Researcher: The target is a C-type cytochrome from Rhodanobacteraceae, possibly just one domain, and the binder is a nanobody, numbered sequentially along its chain.

Target: MRFFLTAVFLLATPSFAMAAPATKPARLGLCAACHGETGAAQIPGAPNLAGQKRDYLREALRQYKDGRRKIPVMQAAIGPVSEADLDELATWYSEQTPVKATP

Starting binder: QVQLQESGGGLVQPGGSLRLSCTASESMSRFLFMGWYRQISGKERELVARIFNAAKLRDYSDSVKGRFTITRDNTKNTVYLQMNSLKRGDTAVYYCNALSRYGRSAGEIWGQGTQVTVSS

Predicted structure:
Amino acid sequence: MRFFLTAVFLLATPSFAMAAPATKPARLGLCAACHGETGAAQIPGAPNLAGQKRDYLREALRQYKDGRRKIPVMQAAIGPVSEADLDELATWYSEQTPVKATP
Amino acid sequence: QVQLQESGGGLVQPGGSLRLSCTASESMSRFLFMGWYRQISGKERELVARIFNAAKLRDYSDSVKGRFTITRDNTKNTVYLQMNSLKRGDTAVYYCNALSRYGRSAGEIWGQGTQVTVSS
């Protein structure tokens, strides 16, 4: 029964260990100018986005598009962006490592 | 303090073309985007086209896609709107617009507007 050790090694799957890195959204540069590519904000007044829940980010973006959130710079930036592109951006930022708290 | 100067508006027949120009009094590297809004009589201002400084992104309203082209010349601090296949519904005051790169301290800057009239 020397062959039972070979069956155990089949459980050490050879090639699914790492998912490919997430592809950067095509419109990421729109957001990154203020919020950073990874969601660490680059300017005063812009919140960090890194690691925020995807569904929260999606709803916040929808509220800017439909006017329920009234921040002129955000409304101007994302107003003409498609829902599909916004969903991709929300997913990207939700997958980034949260920024450490500043004391 | 930053000024935007538009030019190139006028009268044109349906199917004709115009090119609008907008020159900024400062380097365009200071803006998140520059572009054009229009106000059709009796309506609110709406985006026509914009070009982002930090990315190769251009946004167009659906009503102008394939007919209008926005371009940028950084050496002249100028953004152009090439308007082709003009329709009567394109009649509006066209405003140049720029947005500062700063978040809650962001400043929108508006030009005086230039009239575009498409008349048959």

Which site are we considering?

Modeller: The target's helical stretches around Leu30 and Ala76, with neighbouring loops. Structures and outcomes alike are computed from modelled interfaces, not measured. Changed residues are the binder's, and their partners are the target's. Each trial alters the incumbent, the best design so far, and only improvements carry forward.

Researcher: The starting binder has no reliable placement, so CDR2's Phe52 has no defined partners. Is F52E predicted to bind worse?

Modeller: No, far better, making it the incumbent. Glu52 forms a salt bridge with Arg27 and lies against Leu30. That charge pairing probably anchors the binder.

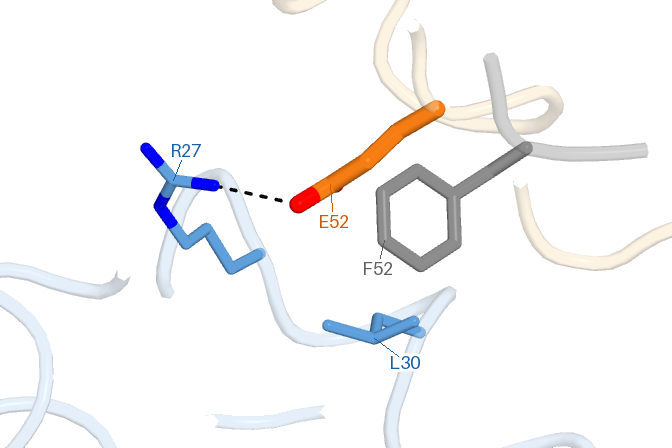
F52E beside Arg27 and Leu30, with the old side chain gray, the new orange and target residues blue. Throughout, dashed lines are the polar contacts of just the one model drawn; a bond that most other predictions lack is treated as absent in the text.

Researcher: CDR3's Arg101 hydrogen-bonds to the Ala33 and Gln42 backbones and touches Ala33, Cys34 and Ile43. Would R101K be an upgrade?

Modeller: No, a predicted downgrade. Lysine keeps only the Ala33 contact. Charge alone seems insufficient without arginine's branched hydrogen-bonding tip.

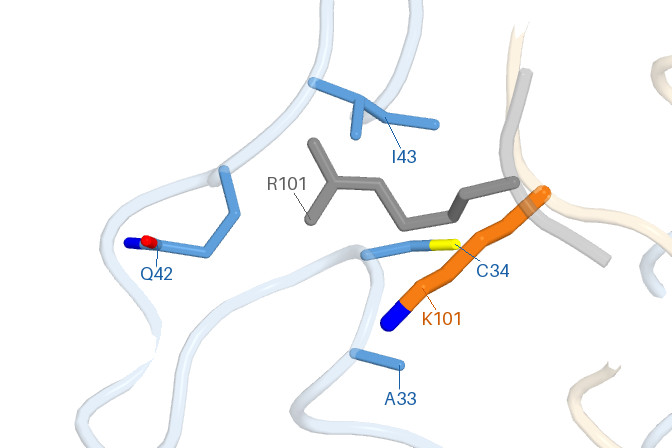
R101K near Ala33, Cys34, Gln42 and Ile43.

Researcher: Arg104, also in CDR3, rests on Pro44. Estimate whether R104S improves, impairs or maintains binding.

Modeller: It likely maintains it, so the incumbent stays. Serine still reaches Pro44, suggesting that length and charge matter little here.

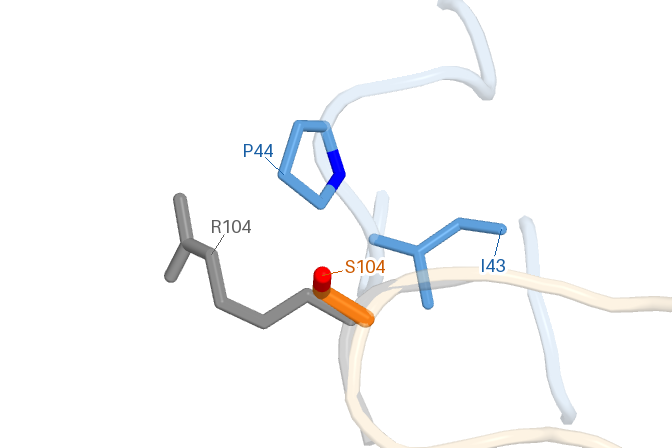
R104S near Ile43 and Pro44.

Researcher: CDR2's Arg50 hydrogen-bonds to the Ala76 and Ala77 backbones and touches Pro80, although it lies near the like-charged Arg27. Is R50N an improvement or a regression?

Modeller: A large predicted regression, with no dependable placement left. Asparagine removes the like charge but is probably too short for those backbone bonds.

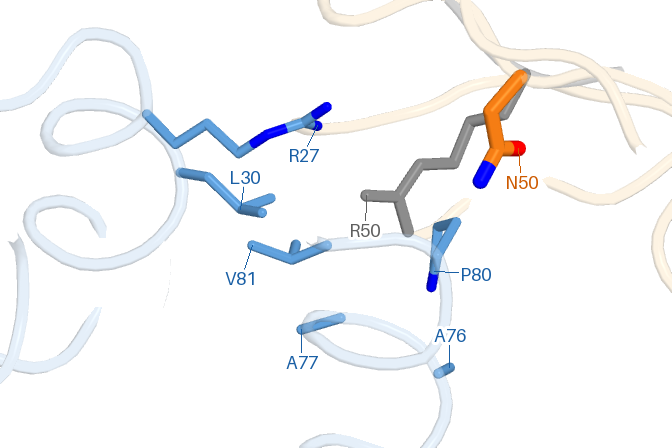
R50N laid onto the earlier pose, near Arg27, Ala76, Ala77 and Pro80.

Researcher: CDR1's Leu32 touches Leu30 and Ala33, while CDR2's Leu57 touches Ala26 and Arg27. Verdict on L32F+L57Q?

Modeller: Detrimental, as modelled. Phe32 trades Leu30 for Cys34 and Gln57 loses Ala26, though the binder's Phe33 gains Ala77. Added bulk or added polarity could be responsible.

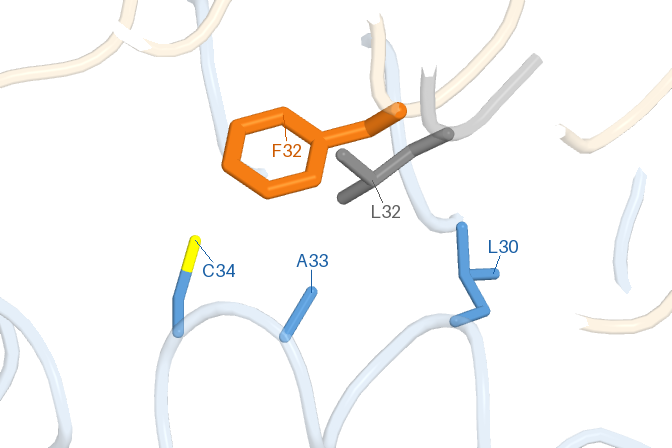
L32F near Leu30, Ala33 and Cys34.

Researcher: R50P+G107S replaces that backbone-bonding Arg50 and a CDR3 glycine that grazes Val73. Is it predicted to bind worse?

Modeller: Yes, far worse, with no trustworthy pose. Proline cannot donate arginine's hydrogen bonds, a plausible cause, though serine's share is unknown.

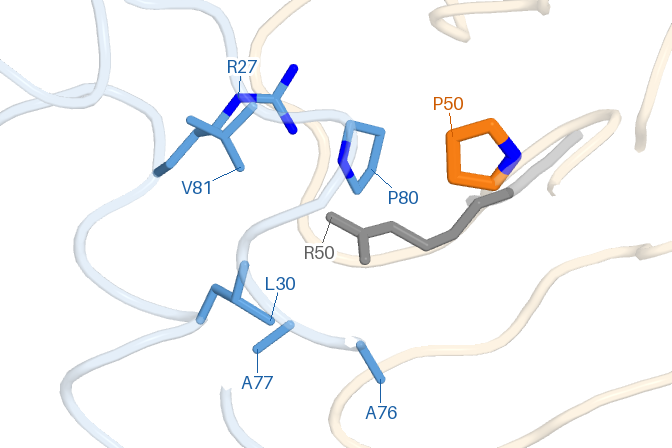
R50P laid onto the earlier pose, near Arg27, Ala76, Ala77 and Pro80.

Researcher: Leu57 meets Ala26 and Arg27, and CDR3's Glu108 meets Ala76. Suppose we swap in L57I+E108L. An upgrade?

Modeller: Yes, a predicted upgrade, and the new incumbent. Ile57 keeps both partners, while Leu108 covers Pro72, Val73 and Ala76. The binder's Phe33 gains Ala77 and its Ala54 loses Gly29. Removing a charge beside this nonpolar helix may help, but neither change is tested alone.

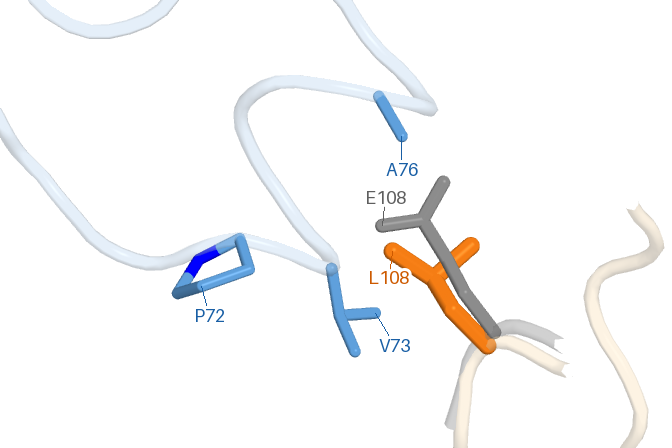
E108L near Pro72, Val73 and Ala76.

Researcher: Leu32 now touches Ala33, and Arg50 still bonds to Ala76 and Ala77. What would you estimate for L32I+R50F?

Modeller: It likely impairs binding severely, and the placement becomes uncertain. An aromatic ring cannot supply those hydrogen bonds, though isoleucine might also contribute.

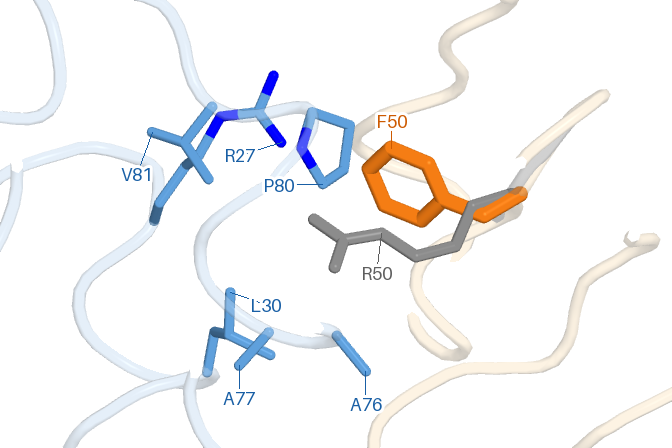
R50F laid onto the earlier pose, near Arg27, Ala76, Ala77 and Pro80.

Researcher: R50K keeps a positive charge where arginine meets Ala76, Ala77 and Pro80. Improvement or regression?

Modeller: A large predicted regression. Lysine keeps the Ala77 bond, touches Pro80 and remains near Arg27, but loses Ala76. Bridging both backbones appears to require arginine's broad guanidinium group.

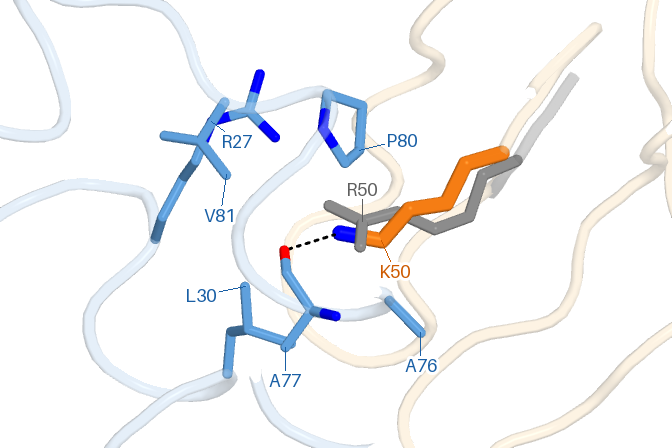
R50K near Arg27, Ala76, Ala77 and Pro80.

Researcher: Leu108 covers Pro72, Val73 and Ala76. Verdict on L108Q?

Modeller: Neutral in the prediction, so leucine stays. Glutamine touches only Ala76, and the binder's Phe33 loses Ala77. Leucine's wider coverage therefore seems dispensable, and being uncharged may matter more.

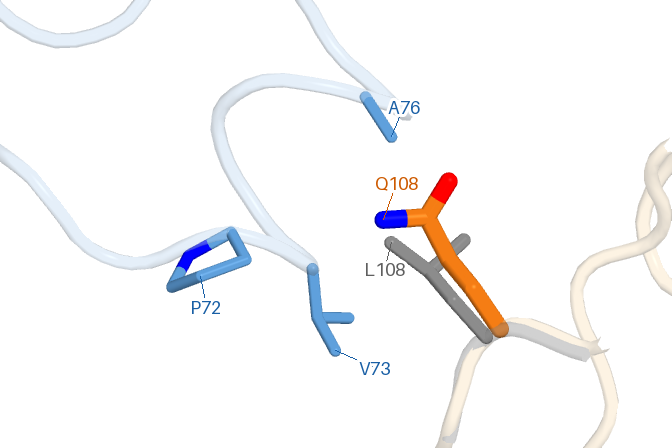
L108Q near Pro72, Val73 and Ala76.

Researcher: CDR2's Asp59 forms a salt bridge with Arg27 and touches Pro80, as the backbone-bonding Arg50 also does. Is R50I+D59S expected to bind worse?

Modeller: Yes, far worse, with no reliable placement. Isoleucine cannot make the backbone bonds and serine cannot make the salt bridge, so either loss could explain it.

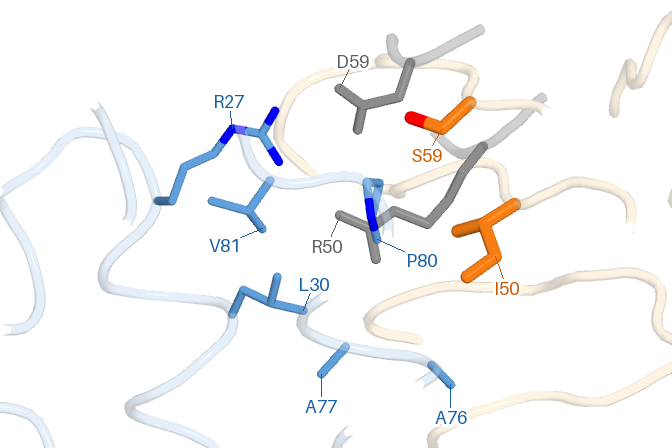
R50I+D59S near Arg27, Ala76, Ala77 and Pro80.

Researcher: CDR3's Gly103 only brushes Ile43. Would G103R be an upgrade?

Modeller: Yes, a predicted upgrade, and it becomes the incumbent. Arginine also just brushes Ile43, so the contacts don't explain the gain.

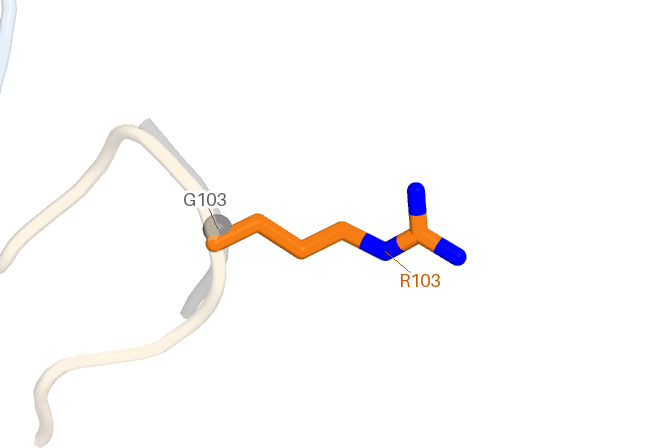
G103R, with no target residue close enough to draw.

Researcher: Arg50 holds the Ala76 and Ala77 backbones, and Leu108 lies along Pro72, Val73 and Ala76. Estimate the effect of R50T+L108M.

Modeller: It likely impairs binding greatly. Thr50 retains only Pro80, and Met108 only Ala76. Since glutamine at 108 sheds the same contacts harmlessly, the missing backbone bonds are the likelier cause.

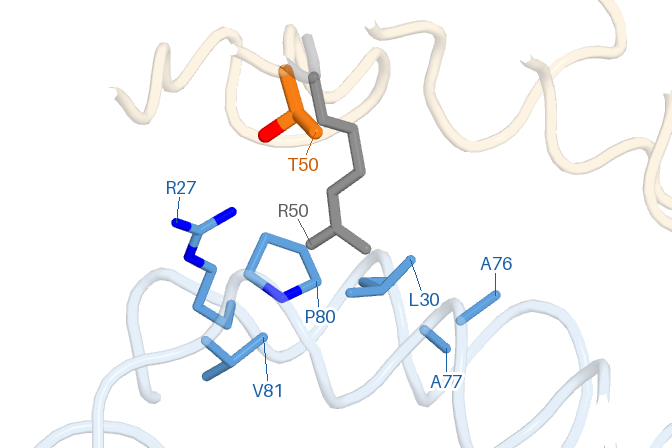
R50T near Arg27, Ala76, Ala77 and Pro80.

Researcher: Arg103 skims Ile43 and Arg104 rests on Pro44. Is R103Y+R104Y an improvement or a regression?

Modeller: A predicted regression. Neither tyrosine holds a lasting contact, and the binder's Arg101 loses its Ala33 bond and Ile43 contact. Two rings together may shift the loop.

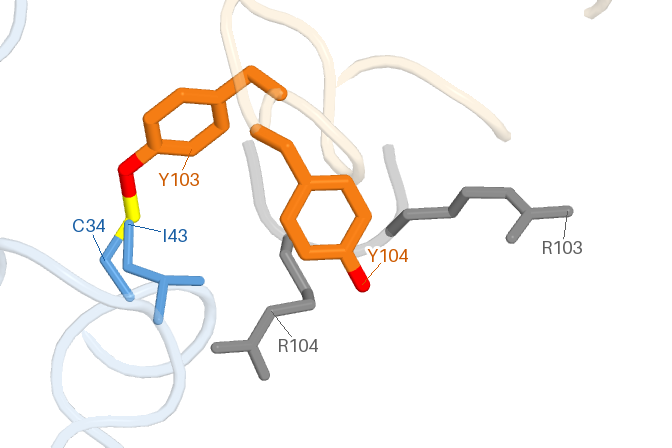
R103Y+R104Y near Cys34 and Ile43, with the old binder laid onto the new pose.

Researcher: Asp59 pairs with Arg27 and touches Pro80, while CDR3's Ser105 grazes Ile43. Verdict on D59A+S105Q?

Modeller: Strongly detrimental, as modelled. Ala59 keeps Pro80 but loses the salt bridge, and Gln105 has no stable partner. The binder's Arg50 adds packing against Ala77, while its Glu52 loses Leu30. I suspect the missing salt bridge, though that change isn't isolated.

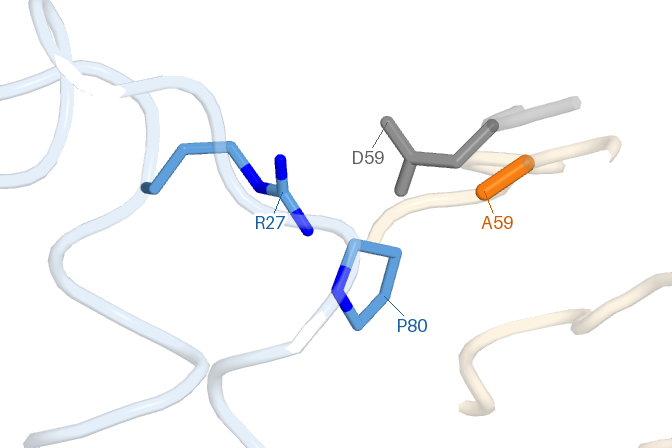
D59A near Arg27 and Pro80.

Researcher: CDR1's Phe33 sits against Leu30, Ala76 and Ala77, and Leu108 against Pro72, Val73 and Ala76. Is F33W+L108F predicted to bind worse?

Modeller: Yes, worse. Both keep their partners, and the binder's Ala54 regains Gly29, so the contacts offer no explanation. The larger rings may simply fit less comfortably.

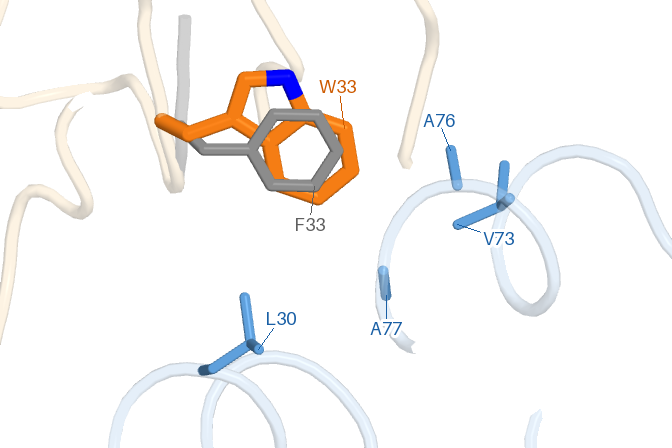
F33W near Leu30, Val73, Ala76 and Ala77.

Researcher: Arg101 bonds to Ala33's backbone and touches Ile43, while CDR3's Ala106 skims Cys34, Ile43 and Val73. Would R101I+A106P be an upgrade?

Modeller: No, a predicted downgrade. Neither replacement keeps a steady contact, and the binder's Arg104 loses Pro44, though its Arg50 gains Leu30. Losing the hydrogen bond probably hurts, as with lysine, and proline may also reshape the loop.

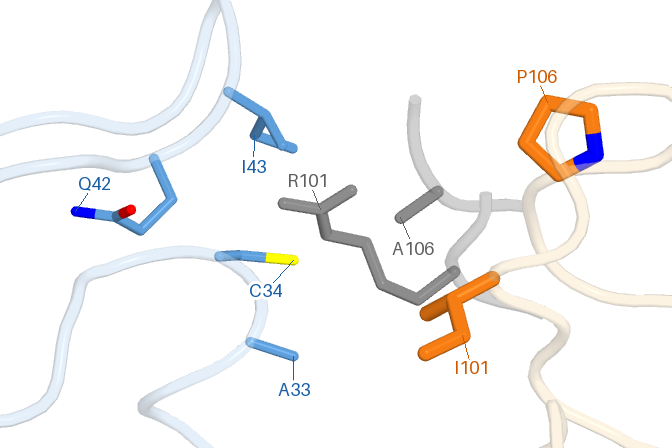
R101I+A106P near Ala33, Cys34, Gln42 and Ile43.

Researcher: CDR1's Met28 and Met34 make no lasting target contact. Estimate the effect of M28L+M34V.

Modeller: It likely improves binding, giving a new incumbent. Neither replacement holds a steady contact either, but the binder's Leu32 regains Leu30 and its Ala54 regains Gly29. The effect may be indirect, through how CDR1 settles.

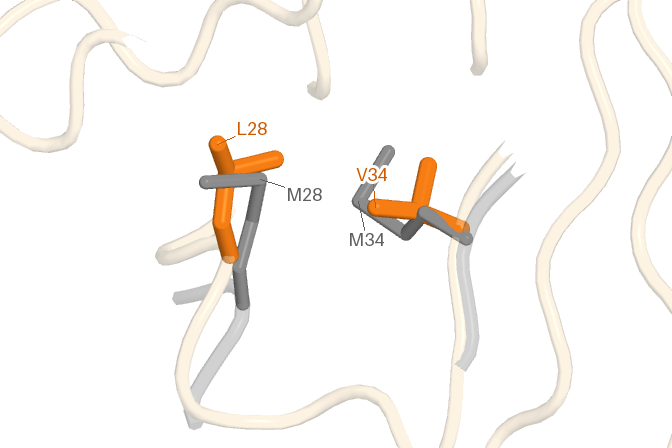
M28L+M34V, with no target residue close enough to draw.

Researcher: Which design is best overall?

Modeller: That last one, carrying F52E, L57I+E108L, G103R and M28L+M34V. It is predicted to bind far better than the start, with a confidently modelled interface.

Final binder: QVQLQESGGGLVQPGGSLRLSCTASESLSRFLFVGWYRQISGKERELVARIENAAKIRDYSDSVKGRFTITRDNTKNTVYLQMNSLKRGDTAVYYCNALSRYRRSAGLIWGQGTQVTVSS

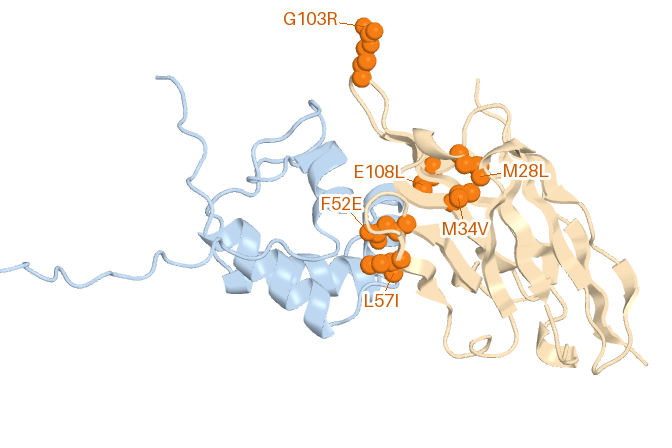
The final complex, with the target pale blue, the binder pale orange and side chains differing from the start as orange spheres.

Researcher: So what does this target want from a binder?

Modeller: The predictions favor acidic side chains at binder positions 52 and 59, both pairing with the target's Arg27. They favor arginine at 50, bridging the Ala76 and Ala77 backbones despite the nearby like charge, and arginine at 101, bonding to the Ala33 and Gln42 backbones. Even lysine falls short at both.

Around these, the binder's Leu32 and Phe33 cover the target's Leu30 and nearby alanines, and its Ile57 rests against Arg27. Position 108 accepts leucine or glutamine, and 104 accepts serine. Arginine at 103 and the Leu28 and Val34 pair are favored without clear contacts of their own.

Above all, the predictions argue against replacing Arg50. They also discourage replacing Arg101 and, on evidence from paired changes only, removing Asp59's charge or adding bulkier aromatics in CDR1 and CDR3.